Reshaping an antibody Fv against a DUF5615 domain-containing protein

A lysine on a surface loop is the most distinctive residue of this site on a DUF5615 domain-containing protein from Candidatus Roizmanbacteria. Its long, positively charged side chain was met by both chains of the starting antibody Fv. Every structure and every effect on binding described here was computed, not measured.

Target sequence: MKFLVDENIPHSLIAFFIEKNYEILDVKNSKYHQANDEELSDLSVKENYIIITFDKDFLGIKKKQKQLRCIILNLSTLDVDYLKSYLEILFKKHKNILEKNNFLIFCKRDELVVF

Starting design: VH: EVQLVQSGAEVKKPGASVKVSCKASGYTFLRSDLYWVRQAPGQGLEWIGEIIVNSGKTNFNEKFKSRATLTVDTSTSTAYLELSSLRSEDTAVYYCARYGPDDYWGQGTLVTVSS VL: DIQMTQSPSSLSASVGDRVTITCKASQNIRDRLAWFQQKPGKAPKGLIRSADTLQSGVPSRFSGSGSGTDFTLTISSLQPEDFATYYCQQYYGAYITFGQGTKVEIK

Co-folded model of the target and the binder:
């Protein structure tokens, strides 16, 4: 799996992706630094990335870009250990969704919503 | 401290190849992407191409695409530019640079192509 | 590809002068524009990214503005260390191009 990591994602959470040997594009440390959500959406579809973000505006972008693959972390905490645990469970339990050509996973504390 | 240290000056004959190294330190190598720029004597800056360090994916200026190769060695945190079929017009200072919120550049490597 | 045209190609100015350098893109690049400073024999130094965002350690007399196709670098009060060549760079999409440069010389 290839991930496009939005610039608002904590540095220590990015280390989790690297330690697990996932391919990443770290937006903050690329030429896409400060790119808007439409540019990131276009890039993710063209290059087959899954977007990881805190930004709920991707719900609206999904309506326009139906091939988008996105995980929105709508959690009340930025605790990195909690976020790592959440993502580990998501990647293990919902692997079948992550393998689809398009999806949006909206992550909440005790549940998730798939679009 | 972020540093990009390049290999020393090279003198080449037309038709030869050159391989310039760029050793990175002071940051997580796999997280950042690198690009290469050259500058002929008395001339402006010319982008050669870029590499996403984590994946090895490259993009090139069409001018160089058939002759340039960008690679990384993650075990040594070193990036390489190889330029083949050298001509006198390839005489330039070659720079590696890191994408990010702040730009960091190597010191440059003079490549002289003469018979 | 996207062509970048800088104006002027050179200028002469005195310490304390306000200096303005422009850069025009051949198509809309939004805010994906950077400015670099280069002194003879040295690597370029980043000044500005995203058209108007000053890089760390860059003096506040440097500023950038613009979006779309027309961009400006301004030095509000030129200092002796600011005599250099300045380049704009567009990084919209996969292909990067530089302007031809503007040499700022002492009058």
């Amino acid at each position: 799996m290839k991930f496009l990591v939005d610039e608002n994602i904590p540095h220590s959470l990015i280390a989790f992706f690297i330690e697990k040997n996932y391919e990443i594009l770290d937006v903050k440390n690329s030429k896409y630094h400060q790119a808007n959500d439409e540019e990131l959406s276009d890039l993710s579809v063209k290059e087959n990335y899954i977007i990881i973000t805190f930004d709920k505006d991707f719900l609206g972008i999904k309506k326009k870009q139906k091939q988008l693959r996105c995980i929105i972390l709508n959690l009340s905490t930025l605790d990195v250990d909690y976020l790592k645990s959440y993502l580990e469970i998501l990647f293990k339990k919902h692997k079948n969704i992550l393998e689809k050509n398009n999806f949006l996973i909206f992550c909440k504390r005790d549940e998730l919503v798939v679009f | 401290e972020v540093q990009l240290v390049q290999s020393g000056a090279e003198v080449k004959k037309p038709g030869a190849s050159v391989k310039v190294s760029c050793k990175a330190s002071g940051y997580t190598f796999l997280r950042s992407d690198l690009y290469w720029v050259r500058q002929a004597p008395g001339q402006g800056l010319e982008w050669i191409g870029e590499i996403i360090v984590n994946s090895g994916k490259t993009n090139f200026n069409e001018k160089f695409k058939s002759r340039a190769t960008l690679t990384v060695d993650t075990s040594t945190s070193t990036a390489y530019l190889e330029l083949s079929s050298l001509r006198s017009e390839d005489t330039a200072v070659y720079y590696c640079a890191r994408y990010g919120p702040d730009d960091y550049w190597g010191q440059g490597t003079l490549v002289t192509v003469s018979s | 590809d996207i062509q970048m045209t800088q104006s002027p190609s050179s200028l002469s100015a005195s310490v304390g002068d306000r200096v303005t350098i422009t850069c025009k893109a051949s198509q809309n690049i939004r805010d994906r524009l950077a400015w670099f400073q280069q002194k003879p024999g040295k690597a370029p130094k980043g000044l500005i990214r995203s058209a108007d965002t000053l890089q760390s350690g860059v003096p506040s007399r440097f500023s950038g503005s613009g979006s779309g196709t027309d961009f400006t670098l301004t030095i509000s009060s030129l200092q002796p260390e600011d005599f250099a060549t300045y380049y704009c760079q567009q990084y919209y999409g996969a292909y990067i191009t530089f302007g031809q440069g503007t040499k700022v010389e002492i009058k």

Residues are numbered sequentially along each chain, not by an antibody convention. The lysine, target K31, lay in a loop running from K28 to N36. It formed a salt bridge with heavy E50, rested against heavy Y99 and light Y91, and made hydrogen bonds to the backbone of light G93 and A94. Beyond the loop, the heavy chain reached a target helix carrying H11, I14 and I18 and a strand spanning E23 to D26, while light R30 paired with target E39.

Round 1. The replacement light T53S removed a methyl group from a CDR-L2 threonine that only grazed target Q34. Predicted binding was about the same, and the starting design was kept. The serine formed a hydrogen bond to Q34, and light R32 gained a salt bridge to target E39. New polar contacts need not bring a net gain, perhaps because exposed groups must give up water to make them.

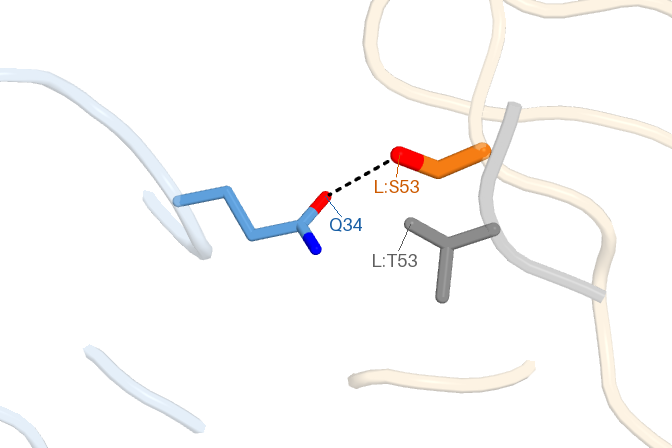
Light T53S beside target Q34, with the old side chain in gray, the new one in orange and the target in blue. Here and below, any dashes link polar atoms that lie close in one sampled model; the discussion ignores those that don't recur across predictions.

Round 2. Heavy Y99, in CDR-H3, lay against target S30 and K31, and heavy Y99A cut its ring back to a methyl group. The variant was expected to be a weaker binder and was dropped. Its placement on the target was uncertain, so its contacts could not be read. A tyrosine ring offers a broad face to the hydrocarbon stem of a lysine, and alanine probably left that stem poorly covered.

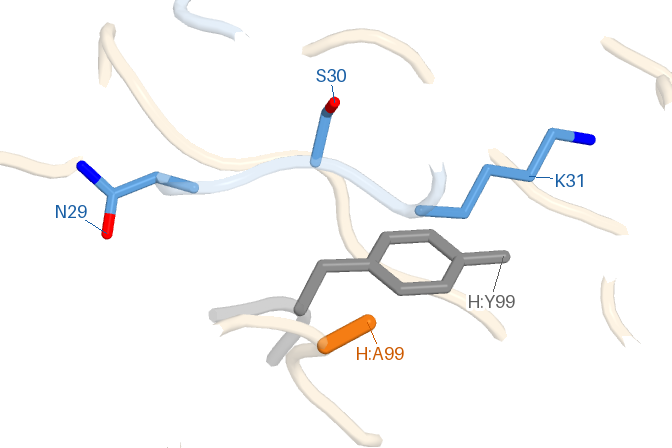
Heavy Y99A, laid onto the earlier design's pose, with target N29, S30 and K31.

Round 3. The neighboring heavy G100 brushed target K28, N29 and H33. Heavy G100F, which put an aromatic ring where there had been no side chain, was predicted to weaken binding and was not kept. No reliable arrangement of the complex emerged. The ring may have lacked room so close to the target loop, or CDR-H3 may have depended on the flexibility of glycine.

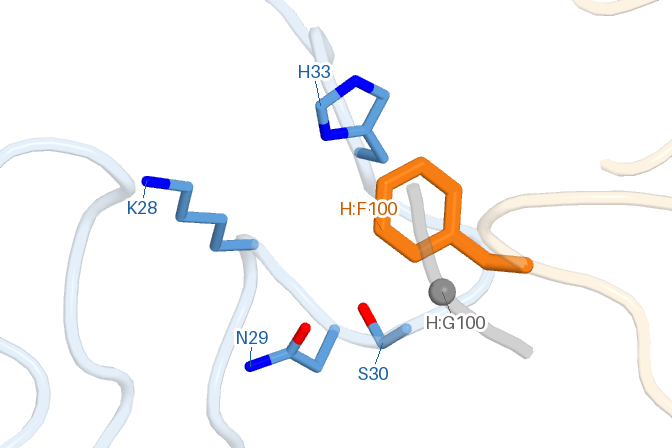
Heavy G100F near target K28, N29, S30 and H33.

Round 4. Heavy G100A added only a methyl group at the same glycine, with its light contact to target K28, N29 and H33. This variant was also predicted to bind more weakly, and the glycine stayed. The binding geometry was again unresolved. Since small and large side chains both fared poorly, the position probably needed either a very close approach or a backbone shape that glycine adopts most easily.

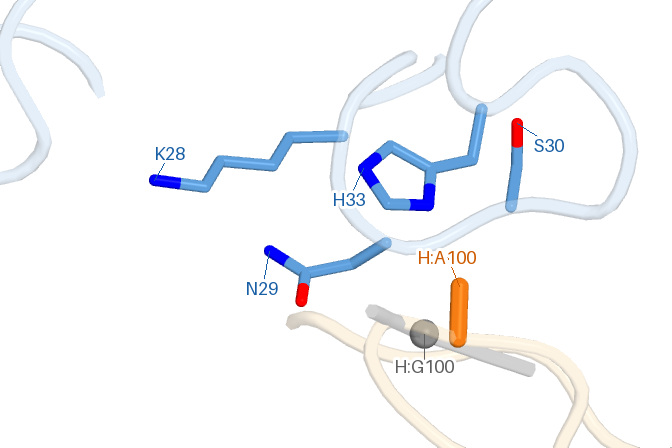
Heavy G100A with target K28, N29, S30 and H33.

Round 5. Heavy Y99D exchanged the ring lying against target S30 and K31 for a short acidic side chain. The replacement was predicted to weaken binding and was set aside. The model gave no dependable position for the variant. An acid near a lysine can look attractive, but K31 already had a partner in heavy E50, and aspartate could presumably not supply the surface of the ring.

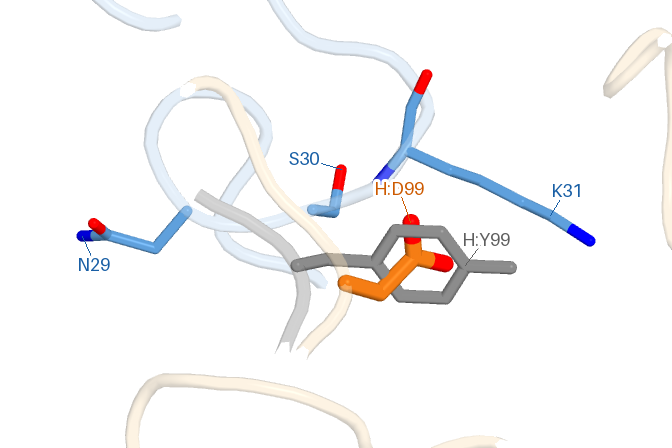
Heavy Y99D next to target N29, S30 and K31.

Round 6. Heavy R31, in CDR-H1, hydrogen-bonded to target H11, leaned on H11 and I14, and formed a salt bridge with D26. Heavy R31H substituted a shorter, mostly neutral ring. Expected binding was roughly unchanged, so the starting design remained the best design so far. The variant could not be placed with confidence, however, which left the tie unexplained and gave little assurance that histidine did the same job.

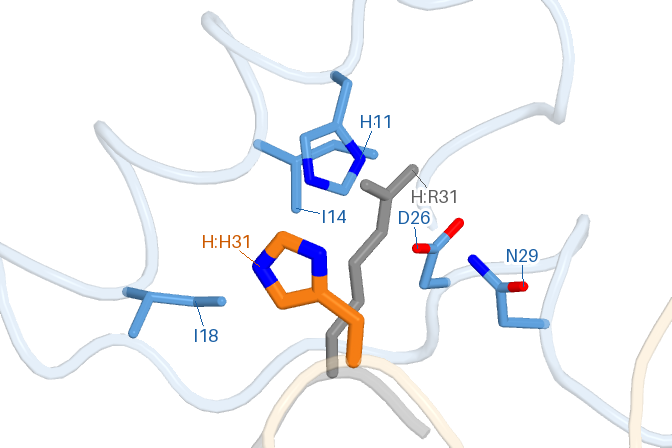
Heavy R31H among target H11, I14, I18, D26 and N29.

Round 7. Light G93, in CDR-L3, used its backbone to hydrogen-bond to target K31, and light G93K gave it a long, basic side chain. The variant was predicted to bind more tightly and became the best design so far. The backbone bond survived, but the new side chain made no steady contact of its own. Elsewhere, light R32 gained a salt bridge to target E39, light S50 settled against target Q34, and light T53 hydrogen-bonded to Q34. The benefit may have been indirect, through a small shift in how the light chain sat.

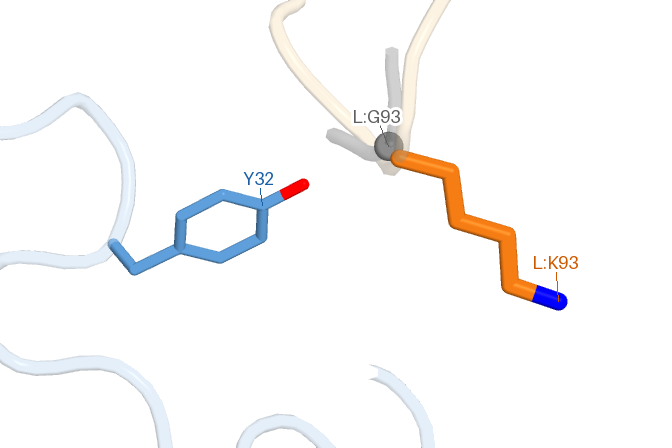
Light G93K shown with target Y32.

Round 8. On this new background, heavy Y99V replaced the ring against target S30 and K31 with a compact, branched hydrophobic group. It was expected to be a weaker binder than the best design so far and was discarded. Valine still touched both residues, and heavy R98 gained a hydrogen bond to target N29, but the backbone-to-backbone bond between heavy D33 and N29 was lost. A smaller side chain apparently could reach the same partners without supporting the loop as well.

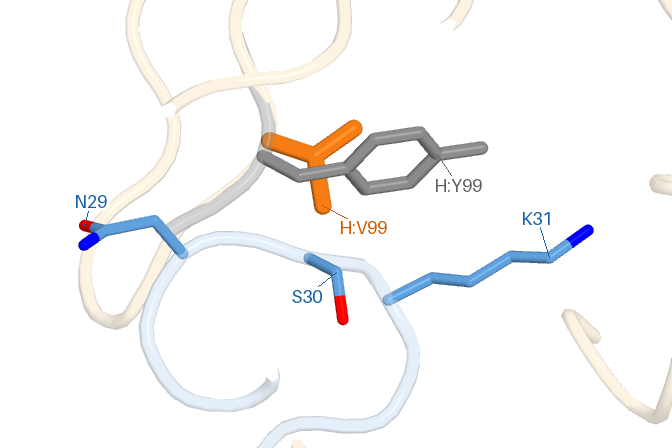
Heavy Y99V with target N29, S30 and K31.

Round 9. Heavy Y99K put a flexible, positive side chain in place of the tyrosine that covered target S30 and K31. Binding was predicted to be far weaker, and the tyrosine was retained. No trustworthy model of the complex was obtained. Like the other replacements here, lysine lacked the ring, and it also brought a like charge close to K31, which could explain the larger penalty.

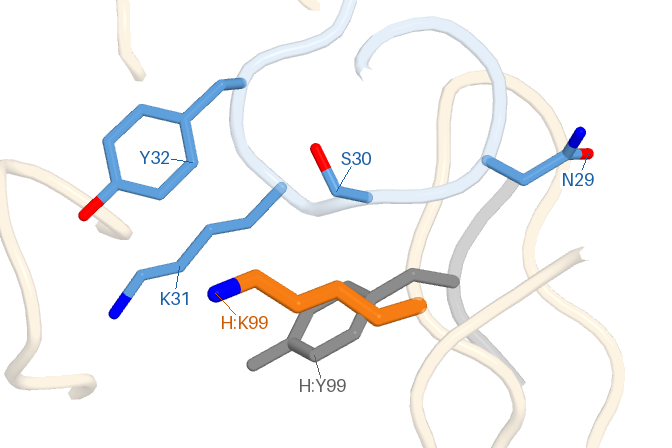
Heavy Y99K, laid onto the earlier design's pose, with target N29, S30, K31 and Y32.

Round 10. Light Y91, in CDR-L3, was the other tyrosine resting against target K31. Changing it to an acid, light Y91E, was predicted to weaken binding greatly, and the change was rejected. The variant's orientation was left in doubt. As with aspartate at heavy position 99, an opposite charge seemed a poor substitute for an aromatic wall, possibly because a carboxylate is costly to bury.

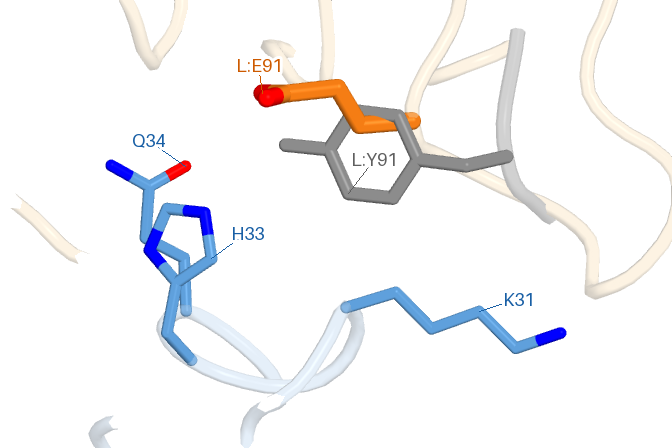
Light Y91E near target K31, H33 and Q34.

Round 11. Heavy S55, in CDR-H2, sat against E23 on the target strand, and heavy S55T added a methyl branch to it. The variant was predicted to bind more weakly and was not carried forward. Threonine kept the contact with E23, while the distant salt bridge between light R32 and target E39 disappeared. The branch may have nudged the whole Fv, but the local contacts did not explain the result.

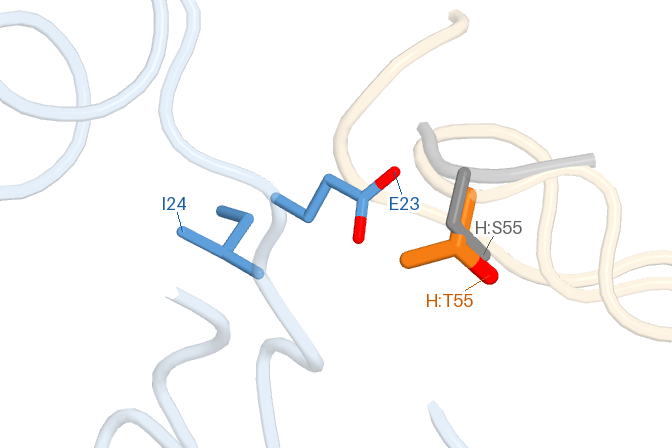
Heavy S55T beside target E23 and I24.

Round 12. Light I96, in CDR-L3, made only glancing contact with target K31. Light I96Y, which introduced a much larger aromatic side chain, was expected to give a far weaker binder and was abandoned. The complex could not be modelled with confidence. Although tyrosines flanked K31 elsewhere, another one here probably crowded the lysine or the antibody residues around it.

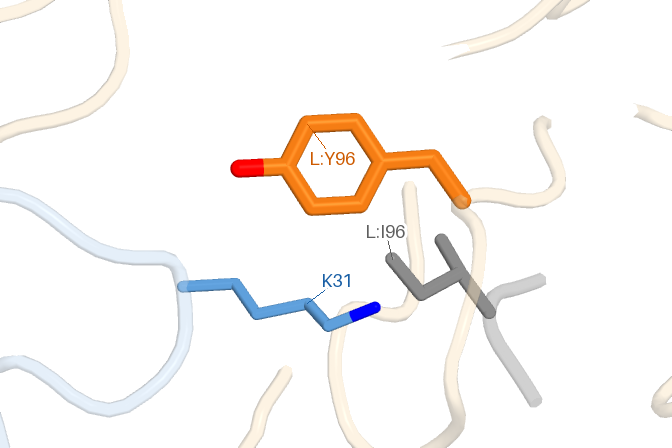
Light I96Y with target K31.

Round 13. Heavy R31K kept the positive charge of the arginine that touched target H11 and I14 and paired with D26. This variant was predicted to bind much more weakly, so the arginine stayed. Its contacts were too uncertain to describe. Charge alone was evidently insufficient. Arginine and histidine both have flat groups able to stack and hydrogen-bond, which lysine lacks, though the doubtful histidine model made this a tentative explanation.

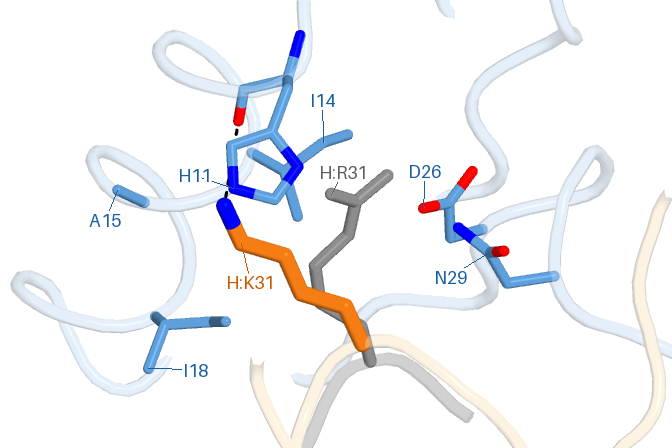
Heavy R31K among target H11, I14, A15, I18, D26 and N29.

Round 14. Heavy T28, in CDR-H1, just skimmed target H11. Heavy T28N traded its branched, hydroxyl-bearing side chain for an amide. The replacement was predicted to weaken binding sharply and was dropped. No convincing placement was found, and so slight an original contact did not account for so large a loss. The threonine may have helped shape the loop that presented heavy R31.

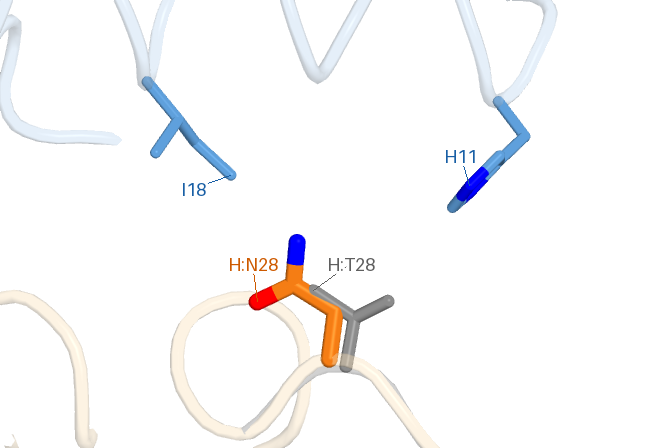
Heavy T28N near target H11 and I18.

Round 15. Light I96V shortened by one carbon the isoleucine that lay at the edge of target K31. The variant was expected to be a stronger binder and took over as the best design so far. Valine touched K31 just as lightly, and no new contact appeared to explain the gain. Together with the tyrosine result, this suggested a tight space in which less bulk let the surrounding residues settle.

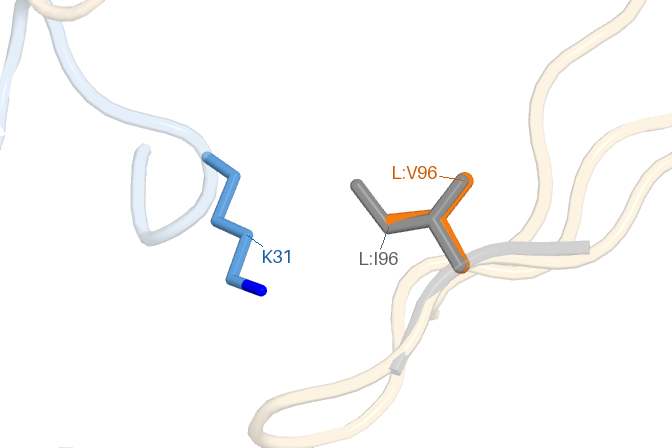
Light I96V with target K31.

Round 16. Heavy D33, in CDR-H1, was joined to target N29 by a backbone-to-backbone hydrogen bond. Heavy D33Q made the side chain longer and neutral. The variant was predicted to bind far more tightly and became the best design so far. Glutamine preserved the bond to N29, lay against target S30 and K31, and hydrogen-bonded to the K31 backbone. Heavy I52 also came to rest on target L25, and light R30 gained a hydrogen bond to target N36. The extra reach probably mattered, as did an amide that can donate a hydrogen bond, which a charged aspartate cannot.

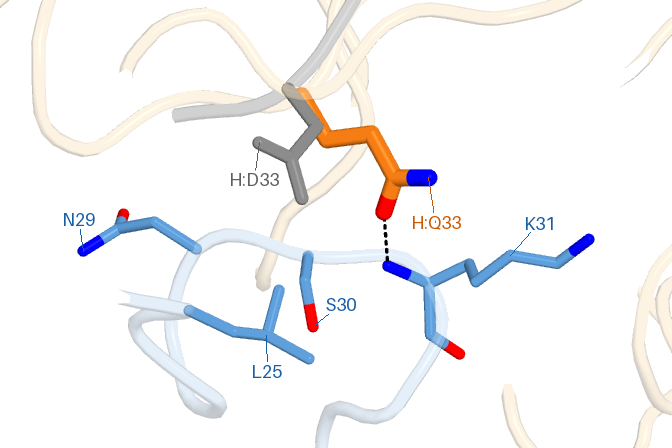
Heavy D33Q with target L25, N29, S30 and K31.

Round 17. Light R49 was a framework residue with no steady contact to the target, and light R49K exchanged one basic side chain for another. Predicted binding hardly changed, and the replacement was not adopted. The lysine made no lasting contact either, although light R32 now leaned on target E39. Unlike the same exchange at heavy position 31, this one probably had no interface role to disturb.

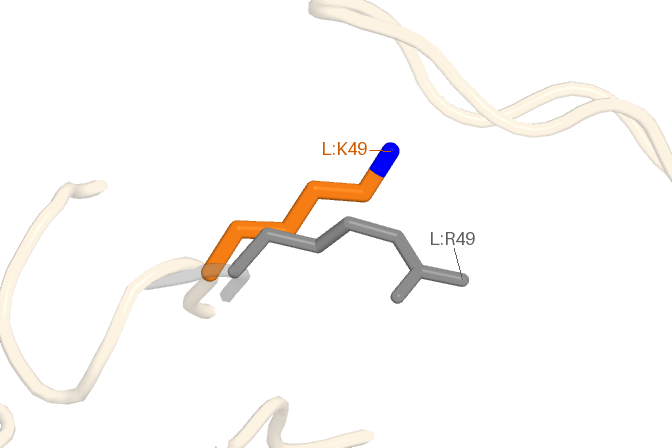
Light R49K, with no target residue close enough to be drawn.

The best design overall came from round 16 and carried heavy D33Q + light G93K + light I96V. It was expected to be a far stronger binder than the starting design, and its interface was modelled with confidence.

Final design: VH: EVQLVQSGAEVKKPGASVKVSCKASGYTFLRSQLYWVRQAPGQGLEWIGEIIVNSGKTNFNEKFKSRATLTVDTSTSTAYLELSSLRSEDTAVYYCARYGPDDYWGQGTLVTVSS VL: DIQMTQSPSSLSASVGDRVTITCKASQNIRDRLAWFQQKPGKAPKGLIRSADTLQSGVPSRFSGSGSGTDFTLTISSLQPEDFATYYCQQYYKAYVTFGQGTKVEIK

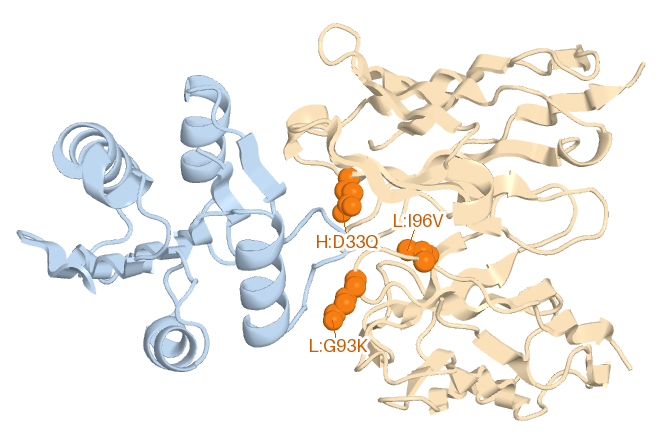
The final complex, with the target in pale blue, the binder in pale orange and the side chains that differ from the start as orange spheres.

The predictions favored a binder that enclosed target K31 and gripped the backbone around it. Heavy E50 supplied the opposite charge, heavy Y99 and light Y91 supplied aromatic walls, and heavy Q33 supplied a neutral amide long enough to reach the K31 backbone. Light position 93 bonded to K31 through its own backbone and did better as lysine than as glycine. Close to the loop, small residues were preferred: glycine at heavy 100 and valine at light 96.

Around that center, the final model used arginine at heavy 31 for target H11, I14, I18 and D26, and heavy I52, N54 and S55 along the strand from E23 to L25. Heavy P101 rested on target K28 and H33. Light R32 bonded to the loop backbone, the hydroxyls of light S50 and T53 met target Q34, and light R30 reached target N36 and E38. Most of these supporting positions were never varied, so their preferences remained untested.

The predictions argued against trading either tyrosine for a small or charged residue, and against adding bulk at heavy 100, heavy 55 or light 96. They also disfavored two replacements that looked mild, lysine at heavy 31 and asparagine at heavy 28.